# Designing a minibinder against a Rhodanobacteraceae glutaredoxin

This site on a Rhodanobacteraceae glutaredoxin mixes nonpolar side chains with charged residues and exposed loop backbone. The chemical problem is to cover the nonpolar surface while giving new partners to the polar groups that lose their water.

Target sequence: MACFIGGLFGAPLARVTYARLFPPPEFVAGDYSRLYAEAGTPVVLFSTSTCPYCKKTRALFDAAGVQYADYVIDESESAEQKFKSIGGSAVPLVFIGDREIRGFREATIRHSLALVRKPTG

Starting minibinder, 72 residues: GEEEEYESEEEMREFIKEARKELKKQLRELRKRSDSPREIRREFRKIMEEYVDKFDEKFPGQHPYFMFKDFL

This is the structural model for those sequences.
């Protein structure tokens, strides 16, 4: 049969690289441009007024100096309806660039902010 | 499985639905054992905190808004 030494050697390495390149997702990639247009900001947060993770997220955005919209769903019926319409179940829910980030994922949020601030370097 | 490490949205919804059923039962049981609204609120808050902790273990960094809506 056909000799594919390069394929055999590459398969174990590709498998290890594949597992490390495709860990459980920290965000959902998508086109969220409509959300940003409606909000008038490059970053969107869905939150509640009392959630500790939401407070941490706001603090992170405030410290980074980013302009963001804060849809506080326990204080606004329209914010709650928007949250439901996009399939939200828990807070905080963060949108930055082409990323939906579920929960306070500090490293992921910081990295995503860096990408949108300097997308070309 | 190997690909279940990021919990699905469906799994989250099911967790919330089951938690709400149990929370309703526990609130009814608290009301049977106590005539004090203050005591009931205090004890039920402890139970809610336990469910927040369980939720956080499965879905890190998230707070389940709809799990507690309309209880107290």
């Amino acid at each position: 049969m056909a000799c594919f030494i390069g394929g055999l050697f590459g398969a174990p390495l590709a498998r290890v690289t594949y597992a490390r390149l495709f860990p459980p997702p920290e965000f959902v990639a998508g086109d969220y441009s409509r959300l940003y247009a409606e909000a008038g900001t490059p970053v969107v947060l869905f939150s509640t007024s009392t959630c500790p993770y939401c407070k941490k997220t706001r603090a992170l955005f405030d410290a980074a100096g980013v302009q963001y919209a804060d849809y506080v769903i326990d204080e606004s019926e329209s914010a709650e309806q928007k949250f439901k319409s996009i399939g939200g179940s828990a807070v905080p829910l963060v949108f930055i660039g082409d990323r939906e980030i579920r929960g306070f994922r500090e490293a992921t949020i910081r990295h995503s902010l860096a990408l949108v601030r300097k997308p070309t370097g | 499985g190997e690909e279940e490490e990021y919990e699905s949205e469906e799994e989250m919804r099911e967790f919330i639905k089951e938690a709400r059923k149990e929370l309703k039962k526990q609130l009814r049981e608290l009301r049977k054992r106590s005539d004090s609204p203050r005591e009931i609120r205090r004890e039920f808050r402890k139970i809610m905190e336990e469910y927040v902790d369980k939720f956080d273990e499965k879905f890190p960094g998230q707070h389940p808004y709809f799990m507690f809506k309309d209880f107290l």

All structures and outcomes here come from computed predictions of the interface, and none has been tested by experiment. Each step modifies the best design so far, called the reference. Substitutions are always in the binder, and target residues are identified as such.

## The contact with the target's Ser89 loop

Step 1 changes isoleucine 16 to serine and phenylalanine 55 to methionine, and predicted binding is much weaker. In the reference, Ile16 on helix 1 grazes target Ser89, while Phe55 on helix 2 rests against target Ala90. The variant has no reliable modelled position on the target. Losing hydrophobic bulk may disturb the binder's own helix packing as well as this contact.

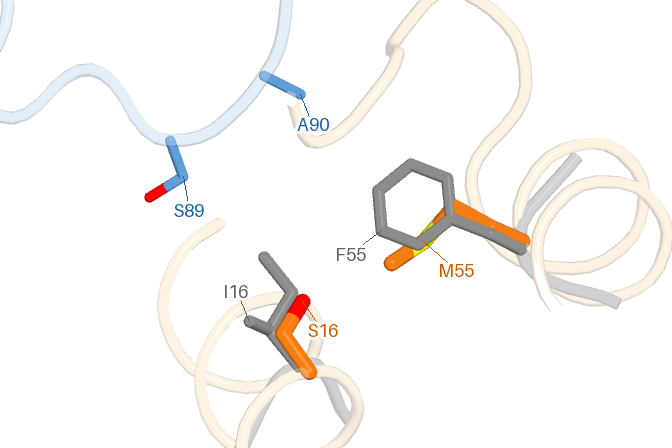
Isoleucine 16 to serine and phenylalanine 55 to methionine are overlaid on the reference pose, with old side chains gray, new ones orange, and target Ser89 and Ala90 blue. Only one of the repeated predictions is pictured each time, with dashes for its possible hydrogen bonds; the text counts only contacts that most of the models share.

Step 2, methionine 12 to glutamine with proline 64 to tyrosine, is inferior by the score. Met12 originally lies against target Ser89, and Pro64, in the binder's C-terminal loop, just reaches target Ser89 and Ala90. The variant's placement is uncertain, so lost nonpolar contact and a loop loosened by removing proline are only possible explanations.

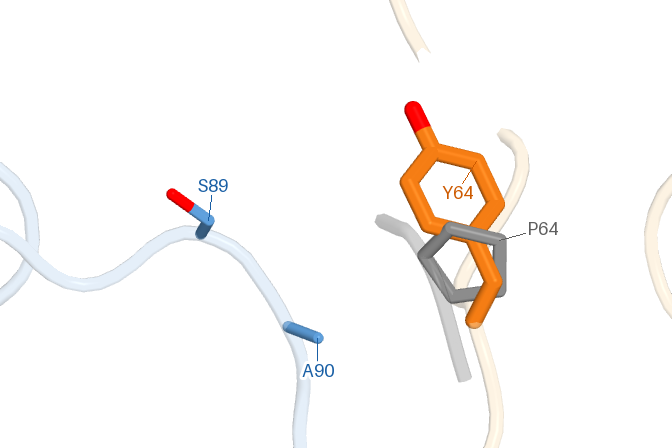
Proline 64 to tyrosine is overlaid on the reference pose beside target Ser89 and Ala90.

## The target's strands and Cys51

Step 3 changes glutamate 5 to tyrosine and histidine 63 to phenylalanine, and predicted binding is much stronger. Glu5 on helix 1 has no lasting partner, whereas Tyr5 lies against target Pro25, Phe27, Val28, Glu100 and Arg102, and hydrogen bonds to that arginine. Phe63 keeps the histidine's contact with target Cys51 and its backbone hydrogen bond with target Val91, and adds packing against the valine. Binder Glu9 also gains packing on target Arg102.

Both new rings plausibly help by covering nonpolar surface, though this step cannot separate their contributions. The variant becomes the reference.

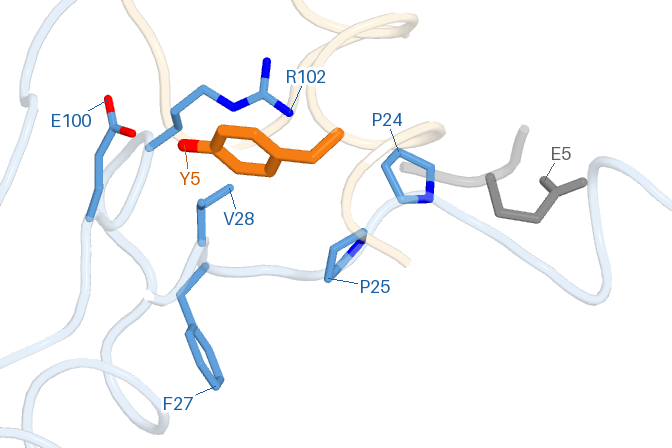
Glutamate 5 to tyrosine is shown among target Pro25, Phe27, Val28, Glu100 and Arg102, with the old binder overlaid on the new pose.

## The target's Phe83 helix and proline loop

In step 4, glutamate 4 to phenylalanine with phenylalanine 66 to methionine is predicted to be damaging. Position 4 trades contact with target Pro24 for Pro25. The reference's Phe66 covers target Glu80, Phe83 and Lys84, but Met66 keeps only the lysine and engages target Ser89 through packing and a backbone hydrogen bond.

Binder Tyr65 gains bonds to target Glu80 and Ser89, while binder Tyr5 and Glu9 lose hydrogen bonding and Met12 leaves target Ala90. The loop's gains seem to come at the expense of helix 1.

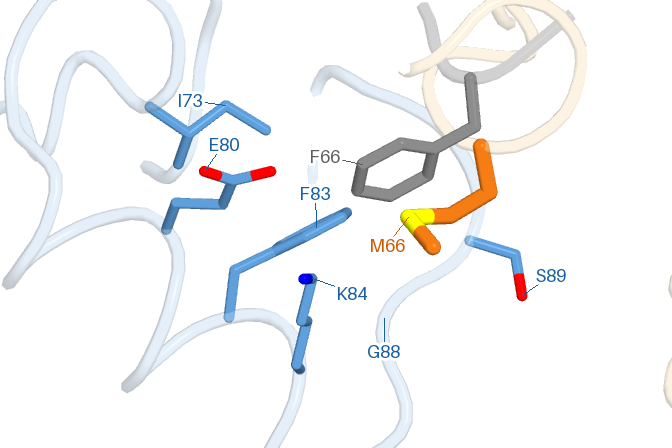
Phenylalanine 66 to methionine is shown with target Glu80, Phe83, Lys84 and Ser89.

Step 5 changes glutamate 4 to leucine and phenylalanine 66 to tyrosine, giving a design far inferior by the score. No dependable pose shows what becomes of the contacts with target Pro24 and the Phe83 helix. Tyrosine keeps the ring but adds a hydroxyl that may be costly to bury, although Leu4 could also be responsible.

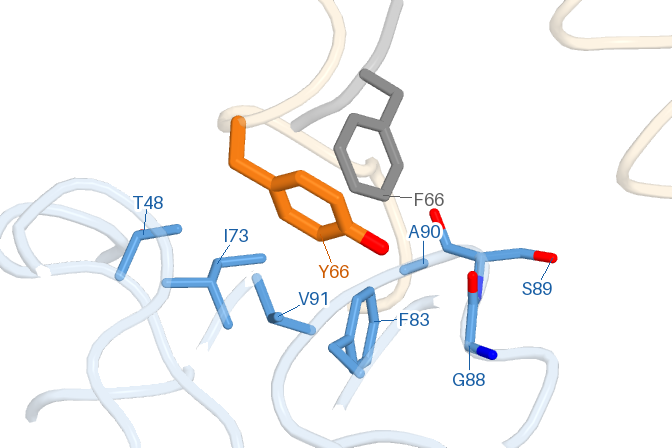
Phenylalanine 66 to tyrosine is overlaid on the reference pose near target Ile73, Phe83, Ser89 and Val91.

## Around target Arg102 and Val91

Step 6 pairs glycine 1 to serine with glutamine 62 to phenylalanine, and is predicted to be advantageous. Residue 1 only brushes target Pro25 in either form. Phe62 meets the same target residues as the glutamine, namely Ala90, Arg102 and Gly103, and a flat ring may cover them better than a flexible amide does.

Binder Glu9 also gains a hydrogen bond to the backbone of target Ser89, and the backbone of binder Pro60 bonds to target Arg105. Both substitutions pass into the reference.

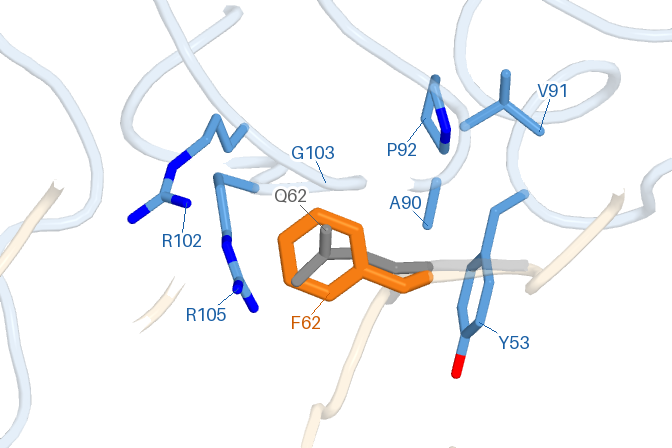
Glutamine 62 to phenylalanine is shown with target Ala90, Arg102, Gly103 and Arg105.

Step 7 changes tyrosine 5 to phenylalanine and isoleucine 16 to valine, and predicted binding is far weaker. Phe5 keeps the ring's packing and adds target Glu26, but loses the hydrogen bonds that the reference's Tyr5 makes to target Glu100 and Arg102. Val16 no longer reaches target Ser89, and binder Arg13 loses its bond to that serine, although binder Phe66 now touches it. The tyrosine hydroxyl probably matters, but its effect is not isolated.

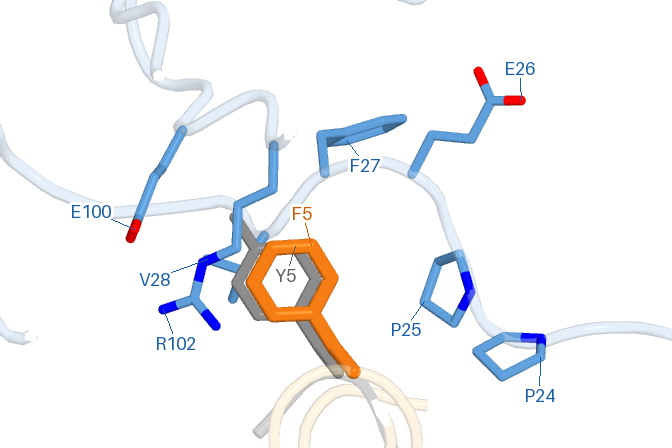
Tyrosine 5 to phenylalanine is shown with target Pro25, Glu26, Phe27, Val28, Glu100 and Arg102.

With glutamate 18 to arginine and phenylalanine 63 to histidine, step 8 is inferior by the score. Residue 18 makes no stable target contact before or after, and His63 retains the interactions with target Cys51 and Val91, so the contacts do not explain the result. A less polar ring may suit that spot, or the charge reversal may act indirectly.

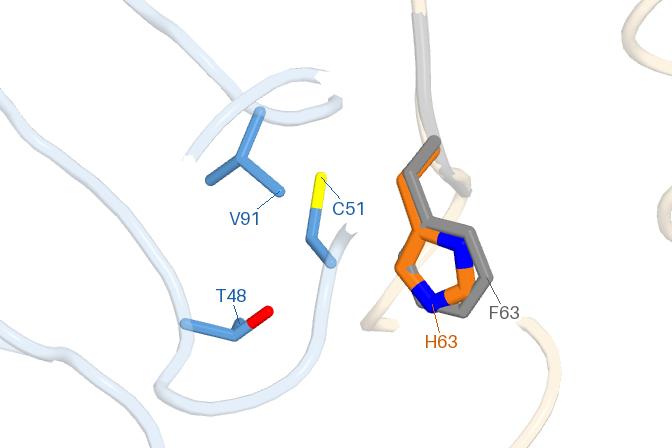
Phenylalanine 63 to histidine is shown beside target Thr48, Cys51 and Val91.

Step 9, tyrosine 5 to glutamate with phenylalanine 62 to tyrosine, is predicted to be severely damaging. Glu5 forms a salt bridge with target Arg102 in place of the tyrosine's broad packing and hydrogen bonding. Tyr62 keeps the phenylalanine's contacts and bonds to the backbone of the same arginine. Meanwhile binder Glu9 and Arg13 lose hydrogen bonds to target Ser89, and Glu9 stops packing on the arginine. The new polar contacts apparently cannot repay what helix 1 loses.

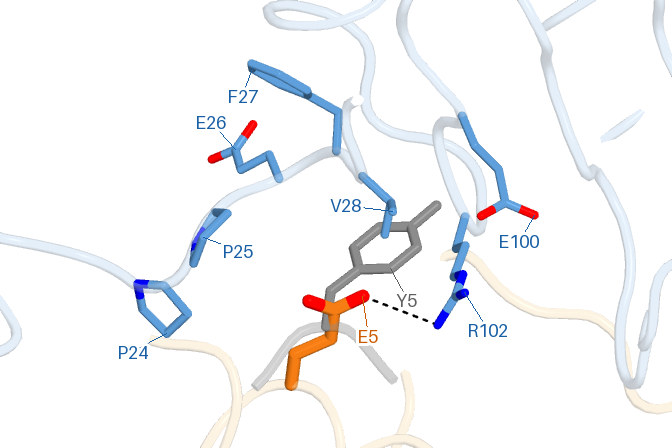
Tyrosine 5 to glutamate is shown with target Pro25, Phe27, Val28, Glu100 and Arg102.

Step 10 changes phenylalanine 63 to histidine and phenylalanine 66 to leucine, and predicted binding is weaker. His63 again preserves the contacts with target Cys51 and Val91. Leu66 stays on target Phe83 and Lys84 but exchanges target Glu80 for Ser89. Like methionine, leucine may cover this helix less fully than phenylalanine, though the histidine could account for the decline.

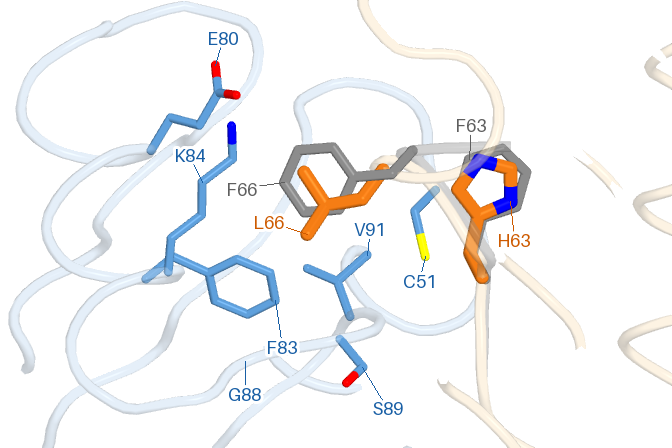
Phenylalanine 63 to histidine and phenylalanine 66 to leucine are shown with target Cys51, Glu80, Phe83, Lys84, Ser89 and Val91.

Step 11 combines tyrosine 5 to glutamate with lysine 69 to arginine, and is far inferior by the score. Glu5 touches only target Val28, and binder Glu9 again loses its packing on target Arg102. Arg69 keeps the lysine's packing and salt bridge with target Glu80, without its close approach to the like-charged target Lys84. This makes the missing tyrosine the likelier cause.

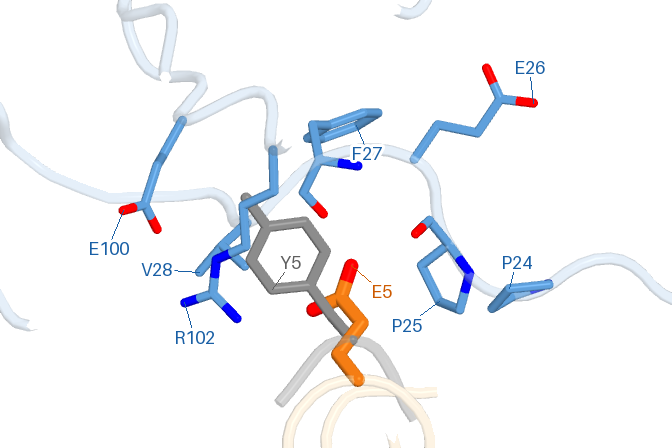
Tyrosine 5 to glutamate is shown against target Pro24 through Val28, Glu100 and Arg102.

In step 12, serine 8 to glycine and phenylalanine 62 to lysine leave predicted binding much weaker. The reference's Ser8 touches target Pro24 and hydrogen bonds to target Arg102, which Phe62 also covers. The variant cannot be placed with confidence. Glycine may destabilize helix 1, and lysine would bring a positive charge close to the arginine.

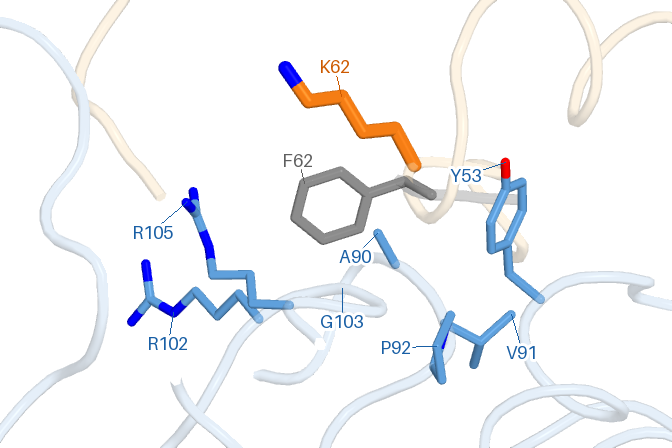
Phenylalanine 62 to lysine is shown near target Ala90, Arg102, Gly103 and Arg105.

## Helix 2 and the polar contacts

Step 13 changes aspartate 56 to tyrosine and phenylalanine 66 to glutamine, a pair predicted to be highly damaging. In the reference, Asp56 on helix 2 touches and hydrogen bonds to target Tyr53, while Phe66 covers the target's Phe83 helix. No trustworthy pose emerges. A bulky ring may not fit where the carboxylate sits, and an amide is probably a poor partner for target Phe83.

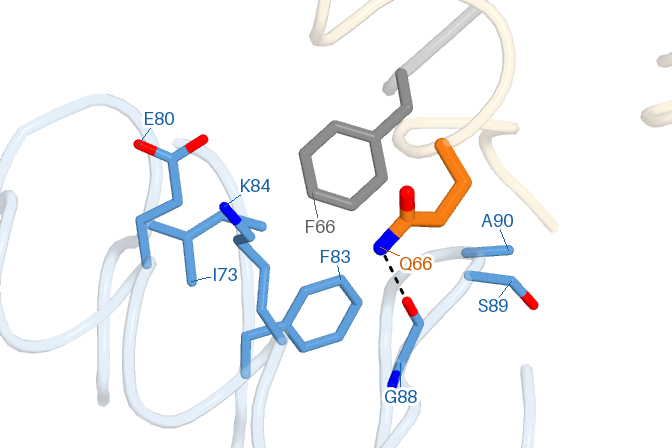
Phenylalanine 66 to glutamine is shown near target Ile73, Glu80, Phe83 and Lys84.

Step 14, glutamate 4 to tyrosine with glutamate 9 to isoleucine, is inferior by the score. Tyr4 turns a glancing contact with target Pro24 into packing. Ile9 still touches target Arg102, but cannot reproduce the glutamate's salt bridge to it or its hydrogen bonds to target Ser89. Binder Tyr5 also leaves target Phe27, and binder Met12 leaves target Ala90. The added packing seems too little to offset these losses.

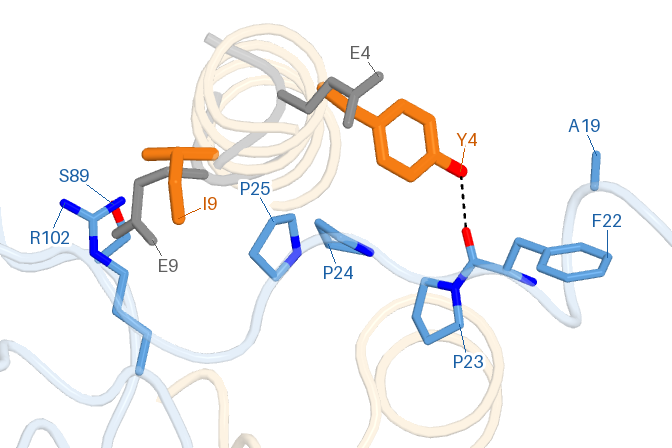
Glutamate 4 to tyrosine and glutamate 9 to isoleucine are shown with target Pro24, Pro25, Ser89 and Arg102.

Step 15 changes aspartate 56 to valine and lysine 69 to histidine, and predicted binding is far weaker. The modelled complex is too uncertain to reveal new contacts. Valine's side chain cannot hydrogen bond to target Tyr53, and a mostly neutral histidine is unlikely to sustain the salt bridge with target Glu80, so either substitution could contribute.

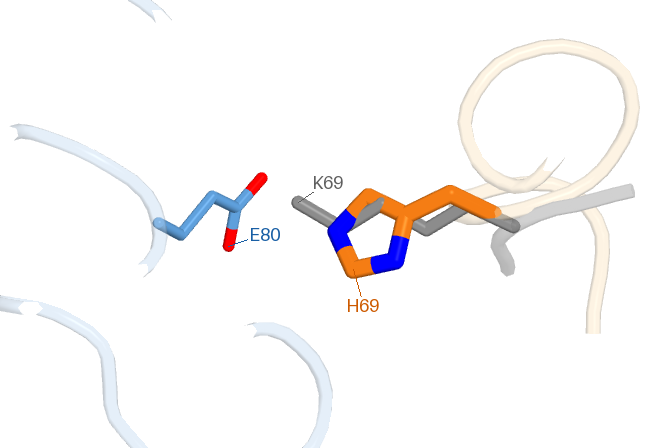
Lysine 69 to histidine is shown beside target Glu80.

In step 16, glutamate 7 to arginine with phenylalanine 55 to methionine is predicted to be strongly damaging. Residue 7 has no persistent target contact in either form. Met55 loses the phenylalanine's contact with target Ala90, the binder shifts, and its Glu9 loses the bond to the backbone of target Ser89. Together with step 1, this suggests that Phe55 helps seat the binder, though neither step tests it alone.

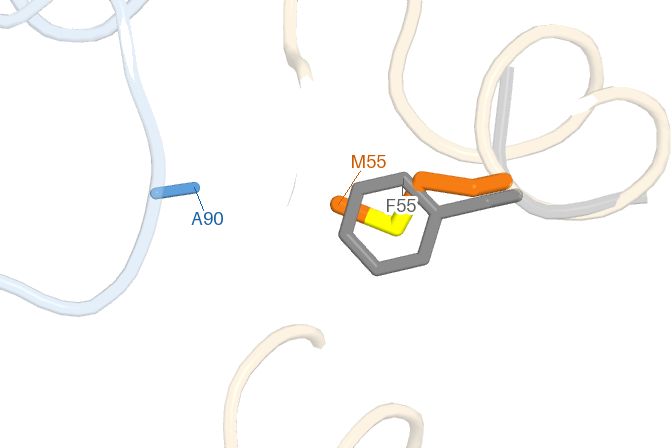
Phenylalanine 55 to methionine is shown beside target Ala90.

## The whole interface

The best design is the reference from step 6. It carries glycine 1 to serine, glutamate 5 to tyrosine, glutamine 62 to phenylalanine and histidine 63 to phenylalanine. Its interface is confidently modelled, and its predicted binding is much stronger than that of the starting design.

Final sequence: SEEEYYESEEEMREFIKEARKELKKQLRELRKRSDSPREIRREFRKIMEEYVDKFDEKFPGFFPYFMFKDFL

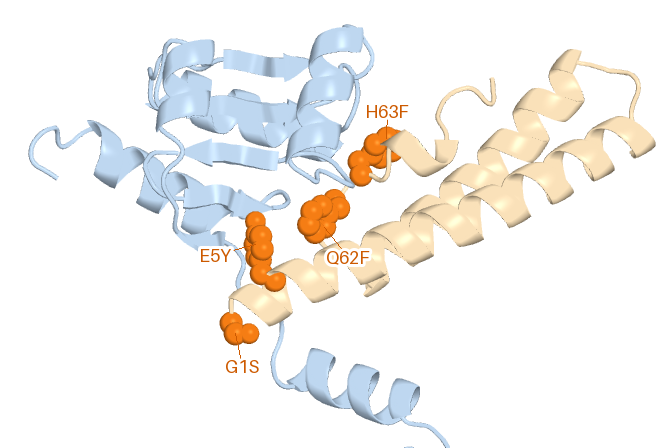
The final complex is shown with the target pale blue, the binder pale orange, and side chains that differ from the start as orange spheres.

On helix 1, the predictions favor tyrosine at position 5, where it both covers the target's strands and hydrogen bonds to target Glu100 and Arg102. They also favor Ser8 and Glu9 as polar partners for that arginine, with Glu9 reaching across to target Ser89.

In the binder's loop, they favor phenylalanine at 62 against target Ala90, Arg102 and Gly103, at 63 against target Cys51 and Val91, and at 66 against the target's Phe83 helix. Binder Gly61 bonds to the backbone of target Phe104, and binder Tyr65 rests on target Thr48, Ile73 and Asp74, but neither position is varied. The favored interface also keeps an aromatic Phe55 on target Ala90, a hydrogen-bonding Asp56 at target Tyr53, and a positive residue 69 opposite target Glu80.

Because substitutions come in pairs, each positional preference is an inference. With that limit, the predictions argue against removing the ring or hydroxyl at 5, putting lysine at 62, replacing phenylalanine at 55, 63 or 66, shrinking Ile16, or exchanging the carboxylates at 9 and 56 for hydrophobic side chains.